# Design review of a minibinder against a bacterial glyoxalase

Target, a bacterial glyoxalase: MIDHISLNVSDPAVSRAFYVKALAPLGYEVAAEYGPVVGLKAADAEGGPGADLWLAPAMDPAPVHLALTAATAEQVDAFHTAALAAGGRDNGVPGERPHYHPGYYAAFVLDPDGNNLEVVCHDGPRAGEPAR

Starting binder: MELPVAPFGIVVASDSEEDLRELRDYILENLPERLRERFRREDIVIEPWEGRSYAIINVPRSRSNRDLRREIVAIVERFKRRVERRR

Computed backbone of the complex, before any changes:
Amino acid sequence: MIDHISLNVSDPAVSRAFYVKALAPLGYEVAAEYGPVVGLKAADAEGGPGADLWLAPAMDPAPVHLALTAATAEQVDAFHTAALAAGGRDNGVPGERPHYHPGYYAAFVLDPDGNNLEVVCHDGPRAGEPAR
Amino acid sequence: MELPVAPFGIVVASDSEEDLRELRDYILENLPERLRERFRREDIVIEPWEGRSYAIINVPRSRSNRDLRREIVAIVERFKRRVERRR
Repeated sequence: MIDHISLNVSDPAVSRAFYVKALAPLGYEVAAEYGPVVGLKAADAEGGPGADLWLAPAMDPAPVHLALTAATAEQVDAFHTAALAAGGRDNGVPGERPHYHPGYYAAFVLDPDGNNLEVVCHDGPRAGEPAR
Repeated sequence: MELPVAPFGIVVASDSEEDLRELRDYILENLPERLRERFRREDIVIEPWEGRSYAIINVPRSRSNRDLRREIVAIVERFKRRVERRR
């Protein structure tokens, strides 16, 4: 299993503000700080300790794709709304992606450095409806 | 000058940005030759933050980086002693 991830960011103040806001619907909070370096931790439904996501200043960071799990489709929707309000760029509205799995419900937002941030719920969405 | 060591790398804090620029040069000059190809100037970012300055040394914890990280910590500790002798 992945213990933690470190994202390289060009502007730590901008990225910290974005991620704190965008991931608040998933229960992420600041768990550690080393000056401009910040570590965020999610409160899982099952309970997982420690910082999961680090934002570290770097020169000319190369964008990556990162996907985080949400417990519910509502959290996916809330993530997308919050991330756009925090200045992210839309890269995929909340919705089903059945070509991955039945129940795959995800949204995608580009962060300030162009990282493709995805939030996915695997037991999504359709309150009662099985077909589209 | 503080030296937290974490999974993403090493952070050196100072009230003097100039000292951190000297530290960057000192690290690059004092790395053992066997390690110089594995570490570049761009792996050290100097960032002002809330009235202090920070050198972020991007050397993630890994089996392959164990020797590099140990050498950088040792070099930083030598530099700290050098700076402390100044008045």

All structures and binding outcomes here are computed, and none is measured.

1. With p.Pro4Tyr and p.Ala6Leu in the binder's first strand, computed binding goes up, and this design becomes the reference on which further substitutions are made. Both positions keep their contact with target Tyr34, and Leu6 also reaches target Trp54. The larger side chains probably cover these aromatic rings better, although their separate contributions are unknown.

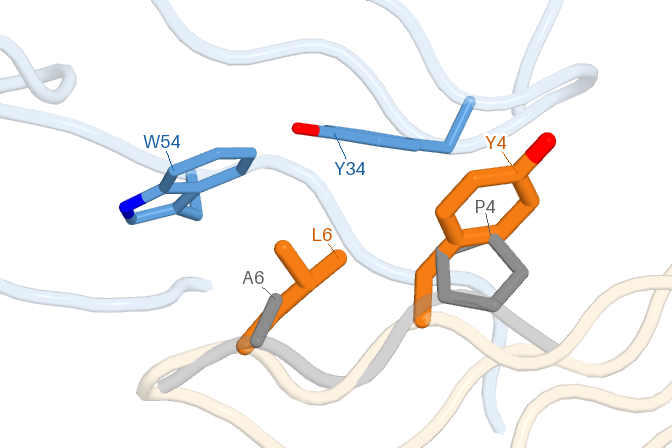
Substitutions p.Pro4Tyr and p.Ala6Leu beside target Tyr34 and Trp54, with old side chains gray, new ones orange and target residues blue. Only one of the repeated predictions is pictured each time, with dashes for its possible hydrogen bonds; the description keeps to bonds found in a majority of the models.

2. Combining p.Pro7Asn in a loop with p.Asn58Thr in the fourth strand gives a design that ranks lower than the reference. Binder Asn7 keeps proline's contacts with target His4 and Trp54 and adds hydrogen bonds to both. Thr58 loses the hydrogen bond to the backbone of target Pro57 and gains nothing steady in return. That loss, or a looser loop without proline, may outweigh the new bonds.

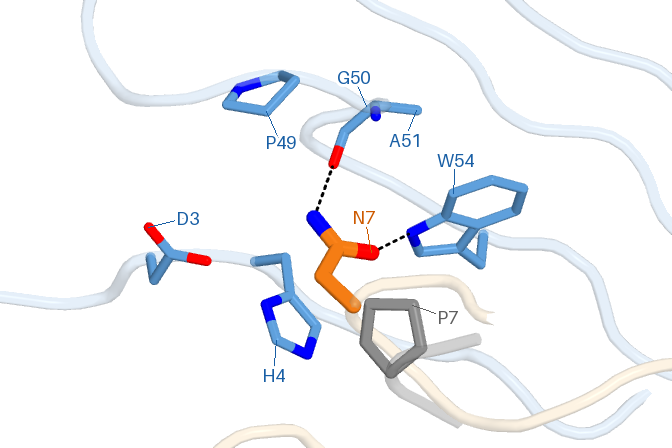
Substitution p.Pro7Asn near target Asp3, His4 and Trp54.

3. This step makes p.Val45Ala and p.Ile56Val in the third and fourth strands, and predicted affinity falls. Binder Ala45 still meets target Pro57 but no longer reaches Ala58, while Val56 retains isoleucine's contacts with target Val37 and Pro57. Both substitutions remove carbon from the interface, which plausibly loosens its nonpolar packing.

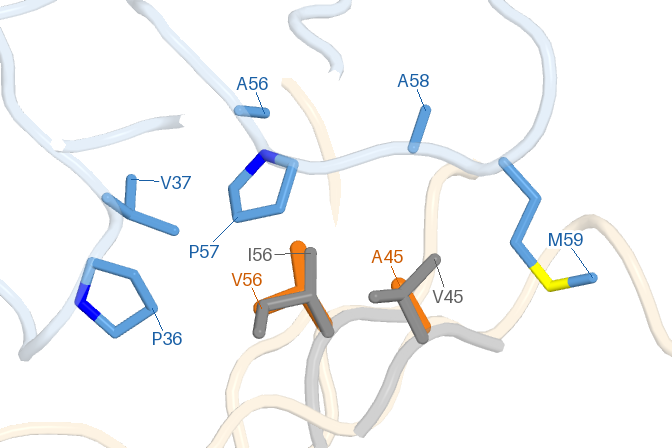
Substitutions p.Val45Ala and p.Ile56Val with target Val37, Pro57 and Ala58.

4. A design carrying p.Phe8Met in the loop and p.Tyr54Trp in the fourth strand is predicted to bind more tightly, and both are kept. Binder Met8 touches target Trp54 as well as the Val37 and Ala56 that phenylalanine reaches. The binder's own Trp54 lies against target Tyr34, Gly35 and Pro36, as tyrosine does. The gain could come from methionine's flexibility, the broader indole ring, or both.

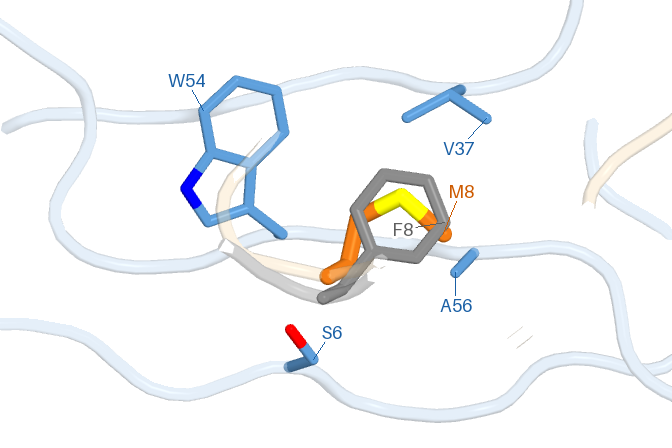
Substitution p.Phe8Met among target Ser6, Val37, Trp54 and Ala56.

5. When p.Tyr4Arg, p.Val11Thr, p.Glu47Asp and p.Asn58Asp enter together, one in each strand, computed binding goes down sharply. In the reference, Tyr4 rests on target Tyr34, Val11 grazes target Tyr34 and Val37, Glu47 meets target Pro12 and Pro36, and Asn58 bonds to the backbone of target Pro57. The variant cannot be placed reliably on the target, so its contacts are unknown. Added charge and polarity may suit this largely nonpolar surface poorly.

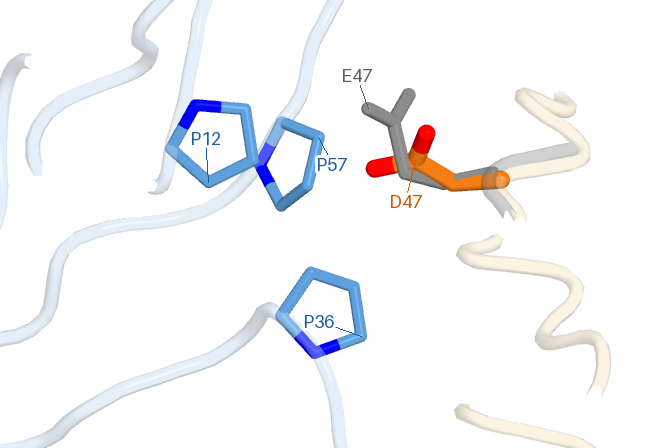
Substitution p.Glu47Asp with target Pro12, Pro36 and Pro57.

6. Predicted affinity rises with p.Glu42Arg and p.Asn58Leu, making this the new reference. Binder loop position 42 exchanges contact with target Met59 for a salt bridge to target Asp60, whose negative charge complements arginine. Leu58 gives up the hydrogen bond to target Pro57 and settles against target Ala58. That bond therefore seems dispensable when other contacts replace it.

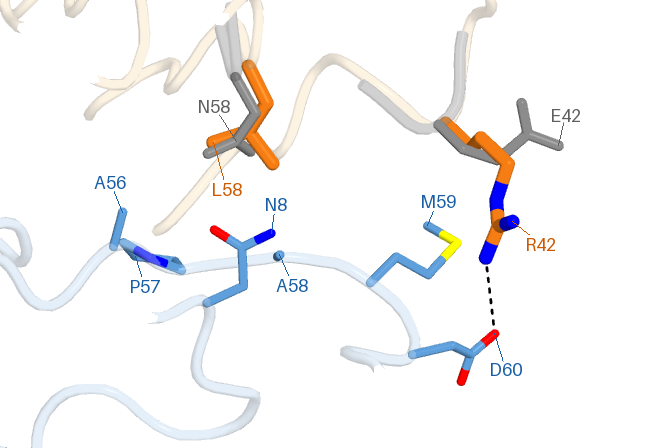
Substitutions p.Glu42Arg and p.Asn58Leu along target Pro57, Ala58, Met59 and Asp60.

7. After p.Leu6Ala and p.Arg42Phe, the binder is predicted to bind more weakly. Ala6 still touches target Tyr34, though with less surface to offer. Phe42 cannot form the salt bridge to target Asp60 and finds no stable partner. Either loss could account for the decline.

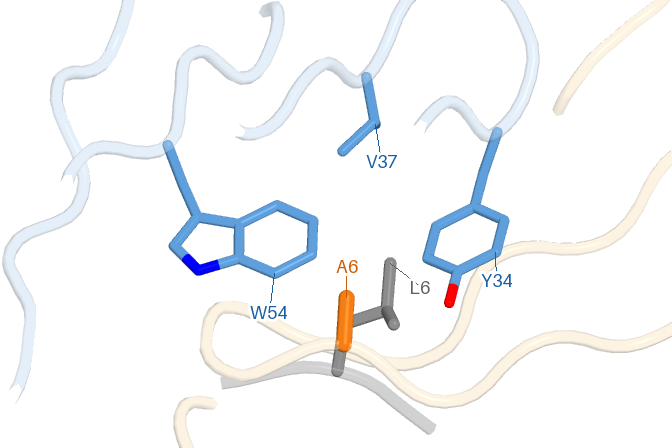
Substitution p.Leu6Ala facing target Tyr34, Val37 and Trp54.

8. The first strand takes p.Tyr4Gly and p.Leu6Phe, and the design ranks far lower. Gly4 loses the contact with target Tyr34 and may make the strand less stable. Phe6 extends beyond target Tyr34 to Val37, Trp54 and Ala56, while binder Met8 loses target Val37 and Trp54. The ring appears to compete for the space that methionine occupies.

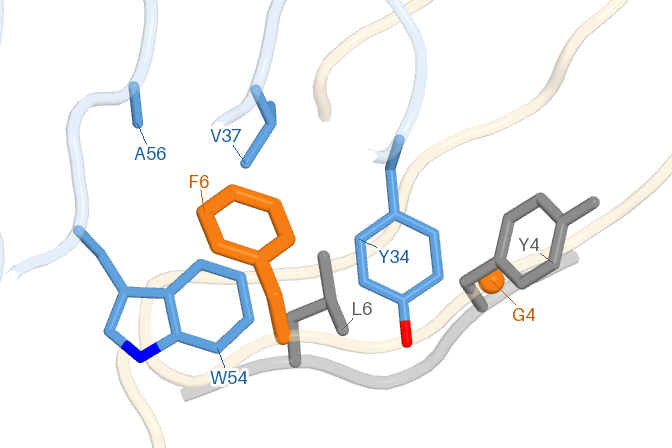
Substitutions p.Tyr4Gly and p.Leu6Phe with target Tyr34, Val37, Trp54 and Ala56.

9. Pairing p.Leu6Phe with p.Arg42Lys makes predicted affinity fall steeply. Binder Phe6 again spreads onto target Val37 and Trp54, and Met8 again loses target Val37, this time with Tyr4 intact. Lys42 keeps the positive charge but not the bridge to target Asp60, suggesting that arginine's reach or its forked guanidinium group matters.

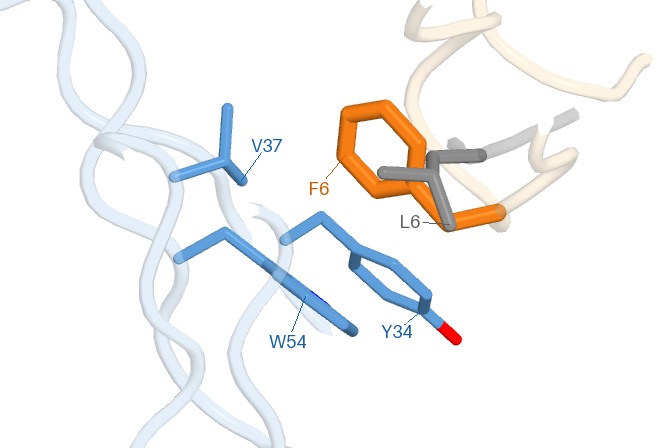
Substitution p.Leu6Phe next to target Tyr34, Val37 and Trp54.

10. With p.Leu6Phe and p.Arg42Ala, computed binding goes down by a wide margin. Ala42 forfeits the salt bridge and only brushes target Met59. Phe6 covers target Tyr34, Val37 and Trp54, while binder Pro7 loses target His4 and Trp54, and Met8 loses target Val37. Three large drops sharing Phe6 point to crowding of the neighboring loop, although each includes a second substitution.

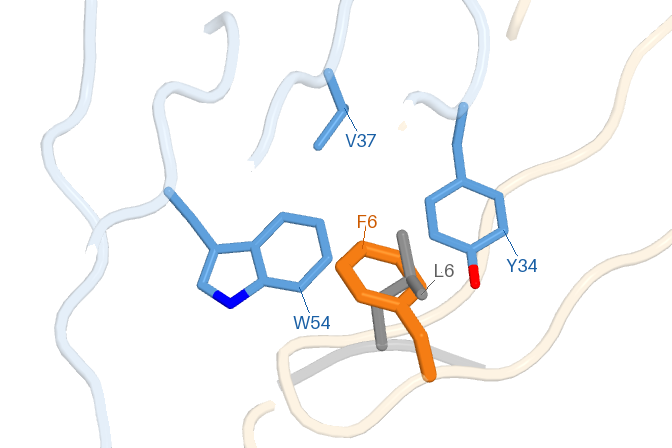
Target Tyr34, Val37 and Trp54 around the binder's p.Leu6Phe.

11. The variant with p.Trp49Tyr in the third strand and p.Ile56Phe in the fourth is predicted to bind much more weakly. Tyr49 stays on target Ala13, Gly35 and Pro36 but loses Pro12 and the hydrogen bond to the Gly35 backbone. Phe56 adds target Ala56, yet binder Pro7, Met8 and Glu47 all shed contacts, and binder Glu50 approaches the like-charged target Glu33. Both the missing indole and the added bulk may shift the fit.

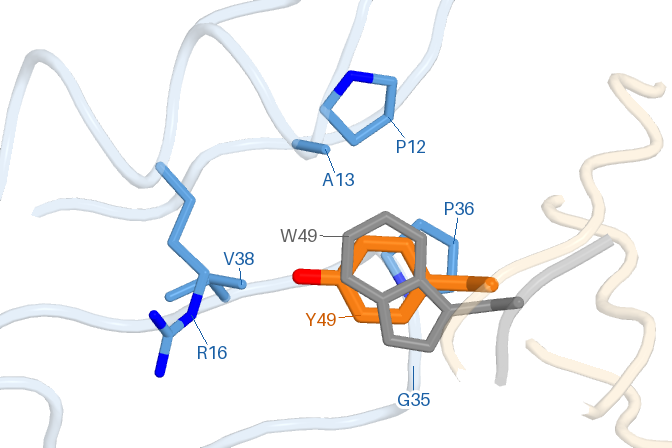
Substitution p.Trp49Tyr against target Pro12, Ala13, Gly35 and Pro36.

12. Next come p.Met8Ser and p.Leu58Ile, which together rank far lower than the reference. Where methionine presses against target Val37 and Trp54, serine only skims target Ser6, Val37 and Ala56. Binder Pro7 also loses target Trp54. Ile58 preserves the contact with target Ala58, so the small, polar serine is the more visible problem, though isoleucine's different branching may contribute.

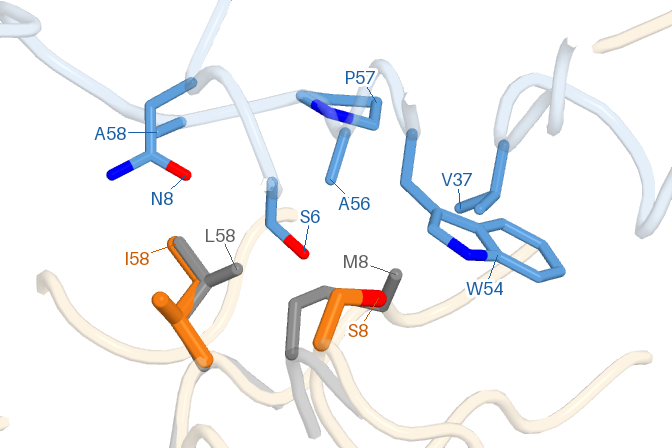
Substitutions p.Met8Ser and p.Leu58Ile near target Val37, Trp54, Ala56 and Ala58.

13. This step combines p.Leu35Phe, p.Glu47Val, p.Arg61Lys and p.Arg87Gln; computed binding goes up, and all four join the reference. In the third strand, Val47 keeps target Pro36 and trades target Pro12 for Pro57. Valine favors strands and plausibly suits these proline rings better than a carboxylate does. Binder helix position 35 and terminal position 87 have no steady target contact before or after, and loop position 61 loses a faint touch on target His4. No substitution can be credited alone.

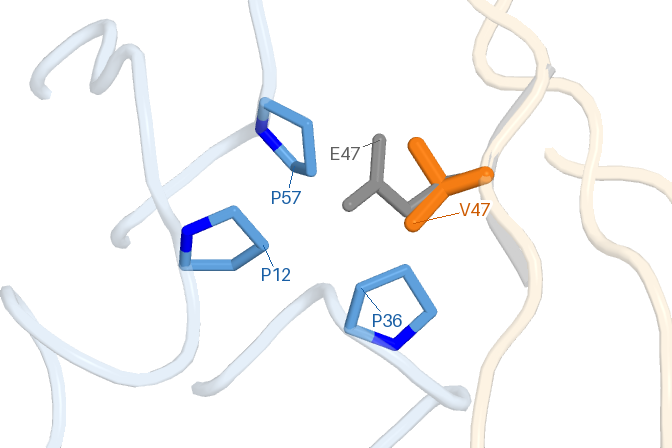
Substitution p.Glu47Val among target Pro12, Pro36 and Pro57.

14. In the binder's third helix, p.Ser64Glu and p.Asp67Glu leave predicted affinity about the same, and the reference stands. Neither position engages the target in either form, which fits the neutral result. Binder Arg42 loses a hydrogen bond that it makes to the backbone of target Met59 in the reference, with no evident cost.

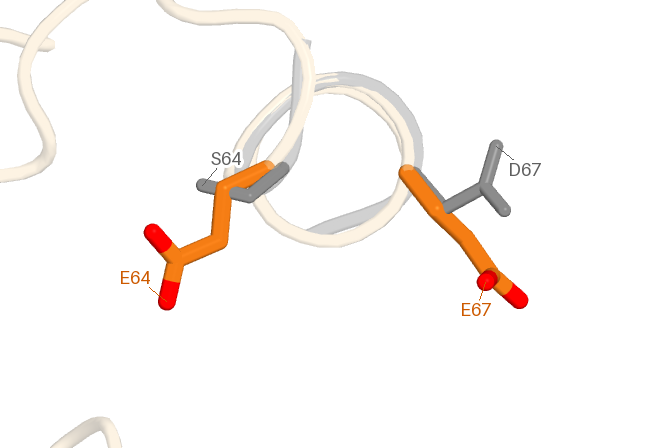
Substitutions p.Ser64Glu and p.Asp67Glu, with no target residue near enough to draw.

15. With p.Leu6Ser, p.Val45Leu, p.Leu58Phe and p.Val83Arg, predicted affinity falls a long way. Binder Ser6 touches target Tyr34 and Trp54, but Met8 loses the latter. Leu45 adds target Met59, while Arg42 loses its hydrogen bond to that residue. Phe58 leaves target Ala58 for glancing contacts with Asn8, Ala56 and Pro57, and binder helix position 83 stays out of contact. Polarity at position 6 and bulk at 45 or 58 are all possible causes.

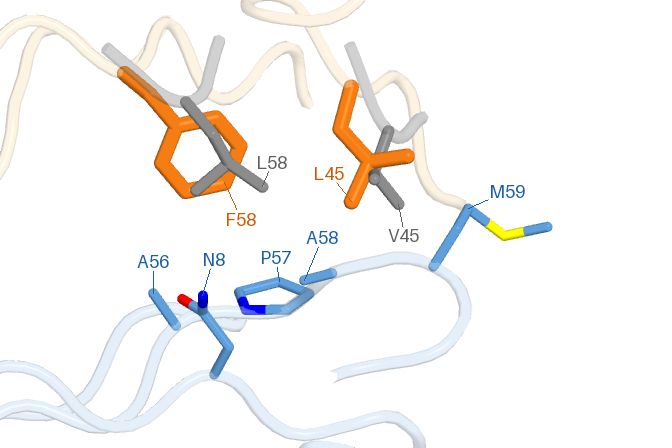
Substitutions p.Val45Leu and p.Leu58Phe beside target Pro57, Ala58 and Met59.

16. Restoring two starting residues through p.Val47Glu and p.Leu58Asn yields a design that ranks lower. Glu47 returns from target Pro57 to Pro12 while keeping Pro36. Asn58 regains its hydrogen bond to target Pro57 but leaves Ala58. In line with steps 6 and 13, nonpolar packing seems to serve this pair of positions better than polar groups, which are costly to take out of water.

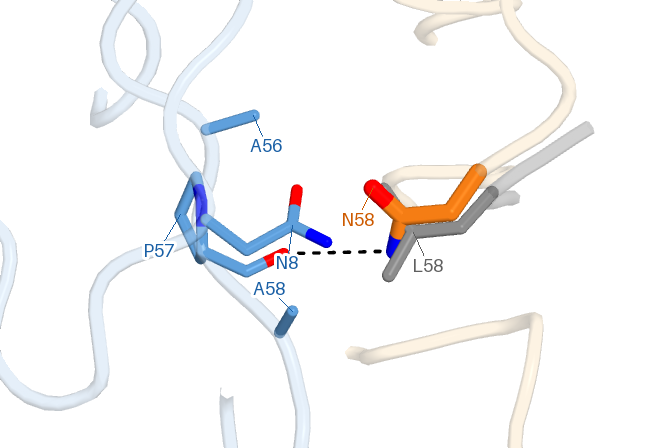
Substitution p.Leu58Asn with target Asn8, Ala56, Pro57 and Ala58.

17. The binder receives p.Tyr4Phe, p.Met8Phe, p.Val47Ile and p.Ile56Leu, and is predicted to bind far more weakly. Phe8 misses target Trp54, reversing the change in step 4, and Arg42 loses its hydrogen bond to target Met59. Phe4 and Ile47 keep their partners, and Leu56 adds target Val37. These modest contact changes do not explain the size of the drop.

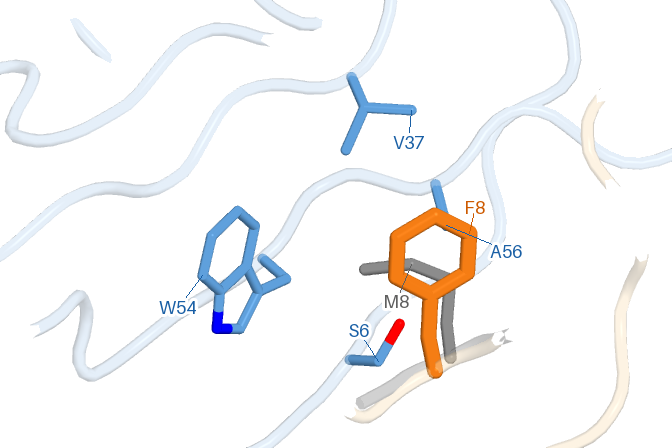
Substitution p.Met8Phe facing target Ser6, Val37, Trp54 and Ala56.

18. Under p.Met8Ser and p.Arg42Val, computed binding goes down. Ser8 loses target Trp54 and makes only marginal contact with target Ser6, Val37 and Ala56. Val42 gives up both the salt bridge to target Asp60 and the hydrogen bond to target Met59. Binder Leu6 spreads onto target Val37 and Trp54, perhaps partly making up for the missing methionine.

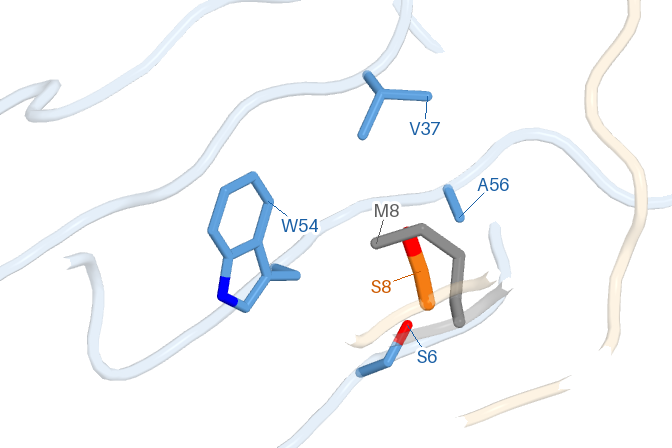
Substitution p.Met8Ser near target Ser6, Val37, Trp54 and Ala56.

The best design overall is the reference from step 13. It also carries the substitutions of steps 1, 4 and 6, ranks far higher than the start, and has a confidently predicted interface.

Final binder: MELYVLPMGIVVASDSEEDLRELRDYILENLPERFRERFRRRDIVIVPWEGRSWAIILVPKSRSNRDLRREIVAIVERFKRRVERRQ

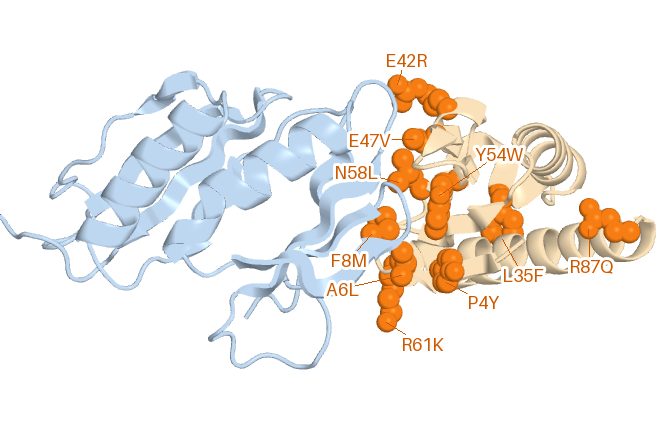
The whole final complex, with the target pale blue, the binder pale orange and side chains that differ from the start as orange spheres.

The predictions favor a mostly nonpolar binder face with closely sized side chains, although every preference is inferred from substitutions made in groups. Binder Tyr4, Leu6 and Trp54 cover target Tyr34. Binder Pro7 meets target His4 and Trp54, and the flexible Met8 fits among target Val37, Trp54 and Ala56. Binder Trp49 supplies a broad ring for target Pro12, Ala13, Gly35 and Pro36, plus a hydrogen bond to the Gly35 backbone. The binder's aliphatic Val45, Val47, Ile56 and Leu58 together cover target Pro36, Pro57 and Ala58. Charge has a place at binder position 42, where arginine alone among the residues tried pairs with target Asp60.

The same predictions argue against phenylalanine at binder positions 6 and 8, small or polar replacements in the packing positions, and removal of Trp49 or Arg42. Extra contacts or hydrogen bonds do not by themselves raise predicted affinity, particularly when a neighboring residue loses its own.